A helical protein surface that mixes hydrocarbon with charge poses an awkward problem: a binder must cover the nonpolar side chains without stranding the polar groups beside them. The site considered here, on a radical SAM protein from Klebsiella, was of this kind, and the binder was a nanobody. All structures and outcomes were computational predictions, and none was tested by experiment.

Target sequence: MFELKSPLLLVIDITNECNLSCNYCFQDFRSDTKNSINLGTITEILSEAKDMGIFEINICGGEPFKHKDIINIISEVKRVGFNLSIVTNGTLINKKTALLLNELDVIKNMQISFDSHIDSIHNKLRGGYHQAIRGLDYLLSYDSPPPSIGIVISKENVNHINETIDFFREGNTQISHNEPTG

Starting nanobody: QVQLVESGGGLVQAGGSLRLSCAASGRFFSSMPFGWFRQAPGKEREFVAAISSGGGSTYYADSVKGRFTISRDNAKNTVYLQMNSLKPEDTAVYYCAAGYDDDKIYDEDAMDYWGQGTQVTVSS

Modelled complex:
Amino acid sequence: MFELKSPLLLVIDITNECNLSCNYCFQDFRSDTKNSINLGTITEILSEAKDMGIFEINICGGEPFKHKDIINIISEVKRVGFNLSIVTNGTLINKKTALLLNELDVIKNMQISFDSHIDSIHNKLRGGYHQAIRGLDYLLSYDSPPPSIGIVISKENVNHINETIDFFREGNTQISHNEPTG
Amino acid sequence: QVQLVESGGGLVQAGGSLRLSCAASGRFFSSMPFGWFRQAPGKEREFVAAISSGGGSTYYADSVKGRFTISRDNAKNTVYLQMNSLKPEDTAVYYCAAGYDDDKIYDEDAMDYWGQGTQVTVSS
Repeated sequence: MFELKSPLLLVIDITNECNLSCNYCFQDFRSDTKNSINLGTITEILSEAKDMGIFEINICGGEPFKHKDIINIISEVKRVGFNLSIVTNGTLINKKTALLLNELDVIKNMQISFDSHIDSIHNKLRGGYHQAIRGLDYLLSYDSPPPSIGIVISKENVNHINETIDFFREGNTQISHNEPTG
Repeated sequence: QVQLVESGGGLVQAGGSLRLSCAASGRFFSSMPFGWFRQAPGKEREFVAAISSGGGSTYYADSVKGRFTISRDNAKNTVYLQMNSLKPEDTAVYYCAAGYDDDKIYDEDAMDYWGQGTQVTVSS
């Protein structure tokens, strides 16, 4: 009798809500996001994932930090005993949140999405450049592992991608990027 | 951690000039707006001048407009305040401040980081 091996990683899209469609961003197709997984359901998912032999959780969604229970969810990931990575736009990470994340000390990789080091290009593509820089800088003020920068290469940013990489490396971040996907 | 260190203050005769410098340590200097604020003895701290993160926009309090010029040098991570035609009422401690929001660069409460201040004294 064979036991099937589980996948090693579970990606959880904890909410479809995103904050980047506020006063100036109406072109984000994610503006229709309206569902969040409650903490109780997340706890059940984590328990089942642990029983299946999954050891890594990736939290994403629209914007994970839009979820009202995000800190409690991260605490549950720590309590159950997973490696944790999070993908975020960084715009909702204030000083208090950054301190709490540092104290929890469970996130192996926080990836902050930037489309460019040039604010007008990033804001055209995604929005919230200065708020994302603020979130990144707050996270870098602690001894925790530095966040990584995720860049999706597109026709709007490809011609200055090396400058964007250099900019964030001078800020003592790690760079992660995807091949152009369209 | 961003740290701001002002220099260039001192004693000057009315009508004279001074150039203040604000050296910024830390990261992302070119992505941060900067401002100068001042506090005279017995008064509330007040806005003097600000410069946007890209350097394309500058703002001045009415009391200094035409006499003071704010600038930035991203290669040296330094912000400057050129103060010309100084008056005794310009006497104050001048503070450099930095934030993240180009739309709130004259708002004291929107500034995340502050220098220790440098004294400017204008004698009559």

Residues are numbered sequentially along each chain, without an antibody numbering scheme, and every mutation is in the binder. In the starting model, the binder's CDR1 loop laid F28 across the target's I133, L136, L140 and F167, with R27 and S31 making polar contacts on either side. From CDR3, Y100 lay against the target's I133 and R134, and D112 hydrogen-bonded to its Y138. This design was the first running best.

## Mutant 1: R27→S, S30→G and D102→E

In CDR1, R27 formed a salt bridge with the target's D137 and rested on L140 and G171, while S30 grazed its F167. In CDR3, D102 just reached the target's H130. The mutations were evaluated together for their effect on binding, and the prediction was unfavorable. The mutant could not be placed reliably, and it was dropped. Loss of the salt bridge was a plausible cause, though the three changes were not separated.

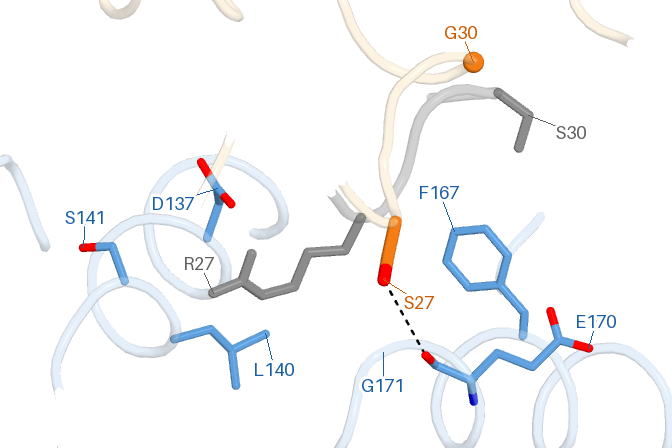
R27→S and S30→G near the target's D137, L140 and F167, with old side chains gray, new ones orange and target residues blue. In every panel, a dashed line is a polar contact in that particular model; the discussion ignores those that don't recur across predictions.

## Mutant 2: D102→T

The same CDR3 aspartate, at the margin of the target's H130, became threonine. With this mutation applied, predicted binding was enhanced, and the mutant became the running best. T102 packed against H130, although the binder's R27 lost touch with the target's G171. A small neutral side chain probably sat more easily than a carboxylate beside the histidine ring and the target's acidic D119.

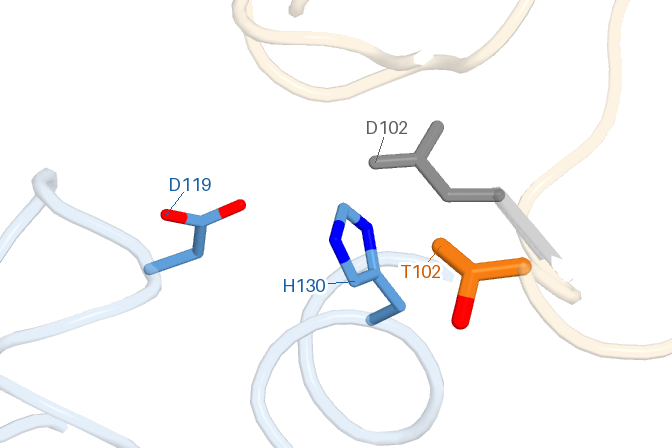
D102→T beside the target's D119 and H130.

## Mutant 3: Y100→D

The ring of Y100 in CDR3 lay against the target's I133, R134 and D137, and the residue hydrogen-bonded to D137. The model estimated that Y100→D greatly diminished binding. No dependable arrangement of the complex emerged, and tyrosine stayed. Aspartate presumably gave up the broad ring surface while bringing a negative charge close to that of D137.

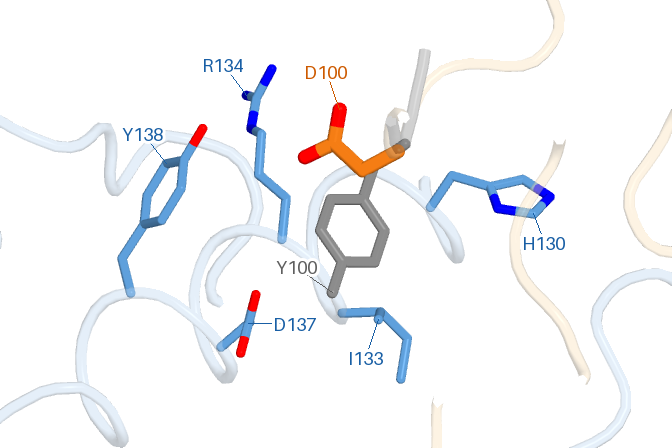
Y100→D, laid onto the earlier design's pose, among the target's H130, I133, R134, D137 and Y138.

## Mutant 4: S53→R and Y100→F

S53 in CDR2 brushed the target's D119 and H130, and Y100 made the contacts just described. On evaluation of the pair, the predicted effect was strongly unfavorable. The binder's position was uncertain, and neither mutation was kept. Arginine may have been too bulky, or the tyrosine hydroxyl may have been missed; this mutant alone could not say which.

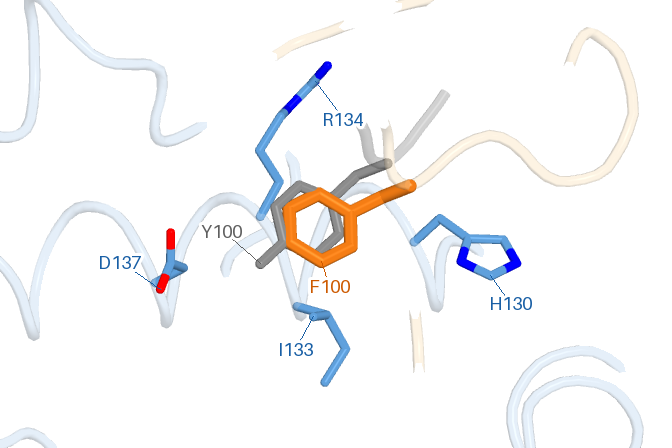
Y100→F with the target's H130, I133, R134 and D137.

## Mutant 5: S31→D

S31 in CDR1 lay against the target's Y129, hydrogen-bonded to it, and made a backbone hydrogen bond with H130. With S31→D applied, binding was expected to be much reduced. The model found no convincing placement, and serine was retained. A larger, charged group was probably hard to accommodate so near the target's nonpolar I133 and F167.

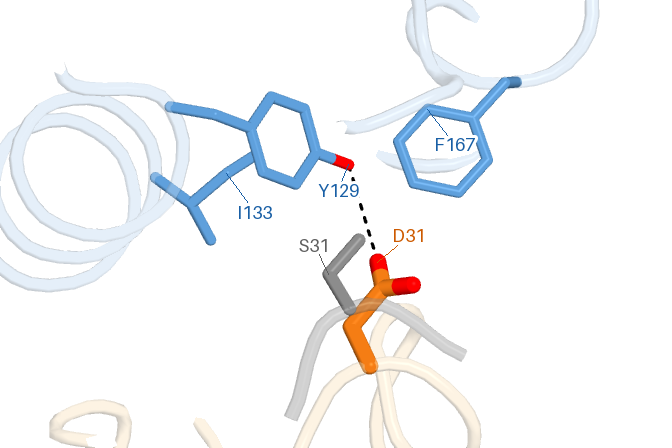
S31→D beside the target's Y129, I133 and F167.

## Mutant 6: S53→G

This mutation removed the CDR2 side chain that skimmed the target's D119 and H130. The model estimated that it diminished binding. The complex was poorly defined, and the running best stood. Such faint contacts hardly explained the result, although glycine may have made the loop too flexible.

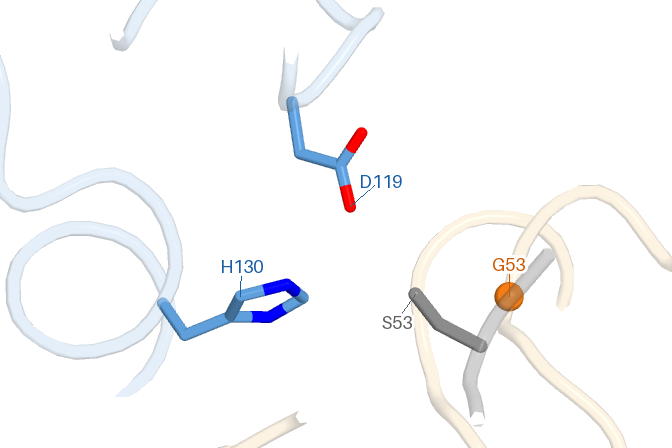
S53→G near the target's D119 and H130.

## Mutant 7: Y100→L and T102→P

Both mutations fell in CDR3, where Y100 covered the target's I133, R134 and D137, and T102 leaned on its H130. Their joint effect on binding was predicted to be strongly unfavorable. No trustworthy contacts could be read, and both were discarded. Leucine lacks a flat aromatic face, while proline restricts the backbone and removes an amide hydrogen, so either could have been responsible.

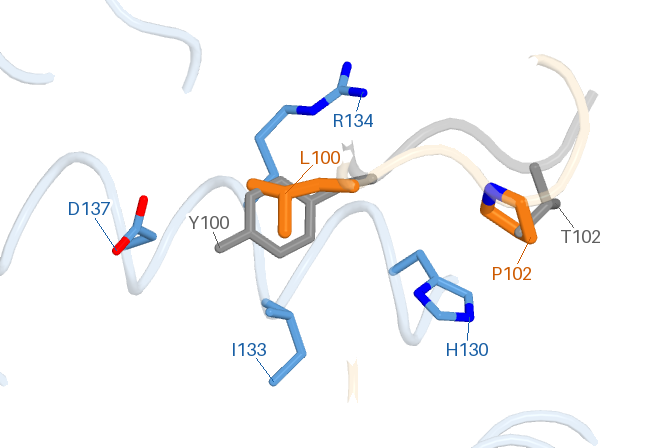
Y100→L and T102→P facing the target's H130, I133, R134 and D137.

## Mutant 8: S31→N and Y100→M

This pair replaced the CDR1 serine bonded to the target's Y129 and the CDR3 tyrosine bonded to its D137. With both applied, modelled binding fell sharply. The binder had no well-defined position, and the pair was set aside. Flexible methionine may have been a poor substitute for a rigid ring, but asparagine could have shared the blame.

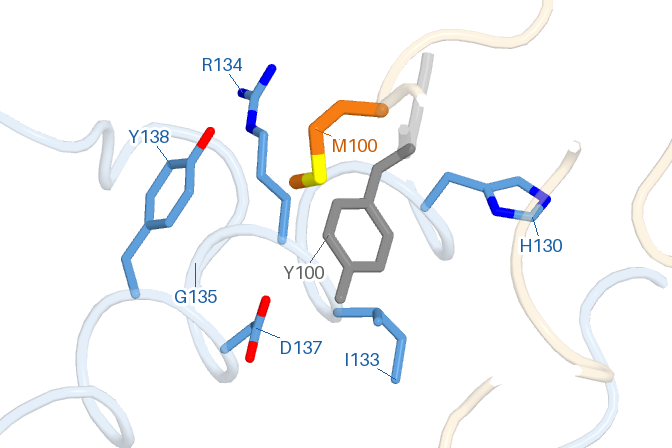
Y100→M, laid onto the earlier design's pose, near the target's I133, R134, D137 and Y138.

## Mutant 9: G54→S, Y100→F and T102→N

G54 in CDR2 had no persistent contact with the target. Y100 still rested on the target's I133, R134 and D137, and T102 on its H130. The model estimated that the three mutations boosted binding, and all entered the running best.

F100 preserved the ring's packing without the hydrogen bond to D137, N102 hydrogen-bonded to the target's D119, and S54 remained out of contact. The binder's D101 now packed against H130, while S31 lost its backbone bond to that residue. No single mutation could be credited, but the tyrosine hydroxyl appeared dispensable, which cast suspicion on S53→R in mutant 4.

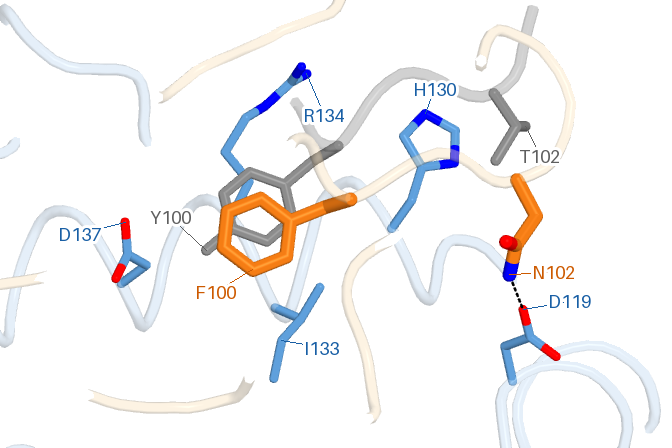
Y100→F and T102→N with the target's D119, H130, I133, R134 and D137.

## Mutant 10: R27→Q

R27 in CDR1 engaged the target's D137 through both a salt bridge and a hydrogen bond to its backbone, and also lay on L140. R27→Q was evaluated, and the computed verdict on binding was unfavorable, so arginine stayed. Q27 turned to the target's G171, packing there and bonding to its backbone, while the binder's F28 lost contact with that glycine. A neutral hydrogen bond apparently did not replace the charge pairing, consistent with the serine in mutant 1.

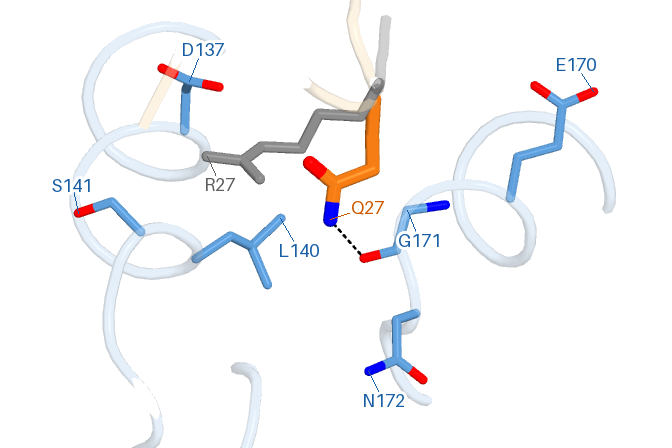
R27→Q near the target's D137, L140 and G171.

## Mutant 11: S31→N

In the running best, S31 hydrogen-bonded to the target's Y129 and touched its F167. With S31→N applied alone, predicted binding was reduced, and the mutation was not adopted. N31 kept the bond to Y129 but not the F167 contact. The binder's R27 gained a hydrogen bond to the target's S141, and F28 again left G171. Since aspartate had also fared badly, the position probably had little room for more than serine, with charge an added burden.

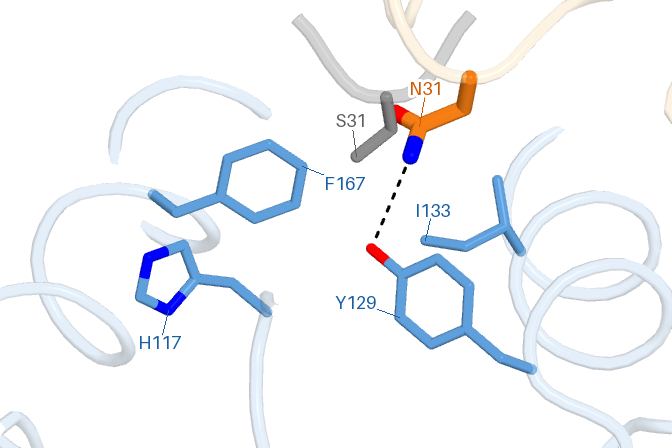
S31→N beside the target's Y129, I133 and F167.

## Mutant 12: S52→T and D101→L

S52 in CDR2 made no lasting contact, whereas D101 in CDR3 lay against the target's H130 and hydrogen-bonded to it. The model estimated that the pair greatly boosted binding, and this mutant became the running best.

L101 packed against the target's H130 and Q131, and T52 stayed clear of the interface. The binder's S31 and F100 gained backbone hydrogen bonds with H130, and N102 switched its bond from the target's D119 to H130. Leucine may have seated the loop more closely by covering the histidine with hydrocarbon, though an indirect contribution from T52 could not be excluded.

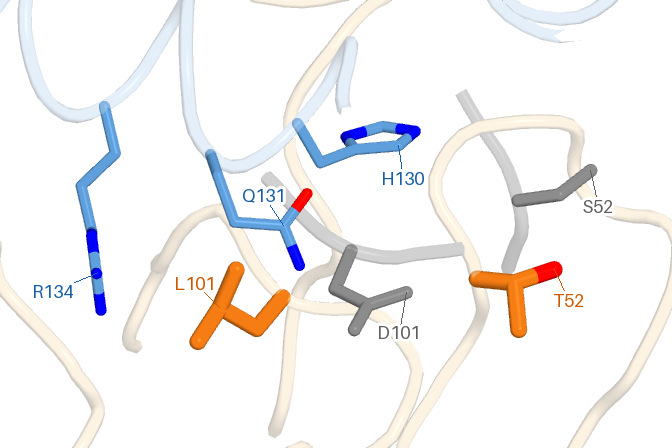
D101→L and S52→T, with the target's H130, Q131 and R134.

## Mutant 13: F28→Y, S30→Y and L101→P

F28 spanned the target's I133, L136, D137, L140, F167 and G171. S30 lay at the fringe of F167, and L101 covered H130 and Q131. The combination was evaluated, and the forecast for binding was strongly unfavorable. The complex could not be modelled with confidence, and the running best was unchanged. A hydroxyl in the largely nonpolar patch, crowding at position 30 or a proline-distorted CDR3 were all possible causes.

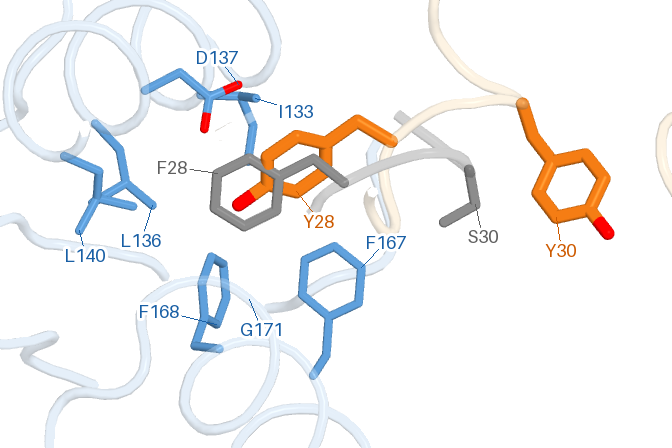
F28→Y and S30→Y near the target's I133, L136, L140 and F167.

## Mutant 14: F100→L

F100 in CDR3 lay on the target's I133, R134 and D137 and made a backbone hydrogen bond with H130. With F100→L applied, binding was expected to drop steeply. No reliable binding geometry remained, and phenylalanine was kept. Because this mutation stood alone, it suggested that hydrophobicity was insufficient: the surface seemed to need a flat ring, in keeping with the aspartate and methionine mutants.

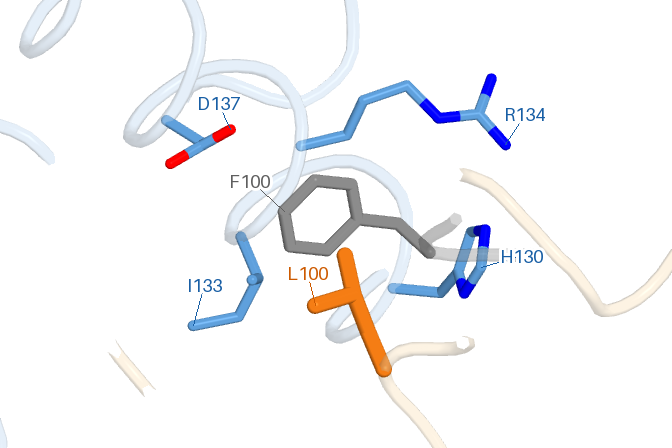
F100→L against the target's H130, I133, R134 and D137.

## Mutant 15: F100→Y, L101→D and M111→Y

Two of these CDR3 mutations restored starting residues, replacing F100 on the target's I133, R134 and D137, and L101 on its H130 and Q131. M111 had no consistent target contact. The model estimated that the set greatly diminished binding, and it was not carried forward.

Y100 regained its hydrogen bond to D137 and D101 its bond to H130, but the Q131 contact disappeared, and Y111 found no partner. Elsewhere the binder lost the S31 backbone bond with H130, the D112 salt bridge with the target's K95, and the packing of Y113 on D137. The restored bonds apparently did not offset these losses, which could not be traced to any one mutation.

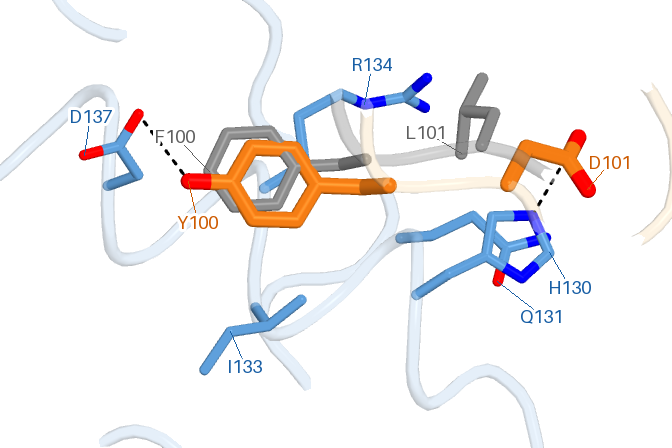
F100→Y and L101→D with the target's H130, Q131, I133, R134 and D137.

## What the site asked of a binder

The best design overall was mutant 12, which differed from the start by S52→T, G54→S, Y100→F, D101→L and D102→N. Its predicted binding was far better than the starting design's, although the modelled interface carried only moderate confidence.

Final nanobody: QVQLVESGGGLVQAGGSLRLSCAASGRFFSSMPFGWFRQAPGKEREFVAAITSSGGSTYYADSVKGRFTISRDNAKNTVYLQMNSLKPEDTAVYYCAAGFLNDKIYDEDAMDYWGQGTQVTVSS

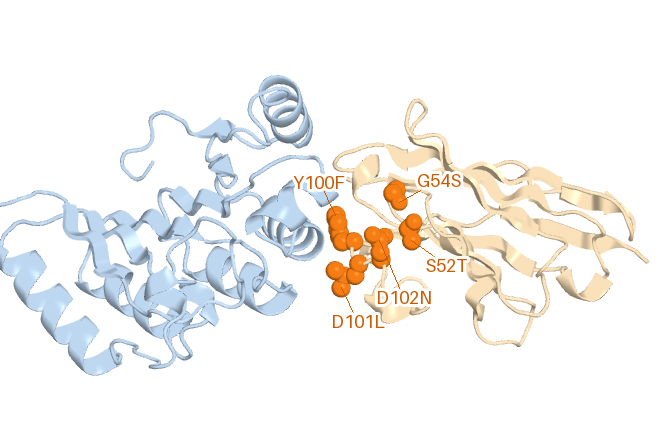
The whole final complex, with the target pale blue, the binder pale orange and side chains that differ from the start shown as orange spheres.

The predictions favored two aromatic anchors in the binder: F28 on the target's nonpolar patch of I133, L136, L140 and F167, and a ring at position 100 over I133 and R134. Around them they favored a positive R27 paired with the target's D137, a small S31 bonded to its Y129, and neutral residues against its H130, with leucine at 101 and threonine or asparagine at 102. The binder's D112, meeting the target's K95 and Y138, and Y113, meeting D137, completed the interface but were never varied.

The predictions disfavored nonaromatic residues at binder position 100, enlargement of S31, loss of the charge at 27 and glycine at 53. Acidic residues at 101 and 102, prolines in that stretch, arginine at 53 and tyrosines at 28 and 30 also looked unpromising, although most of that evidence came from combined mutations.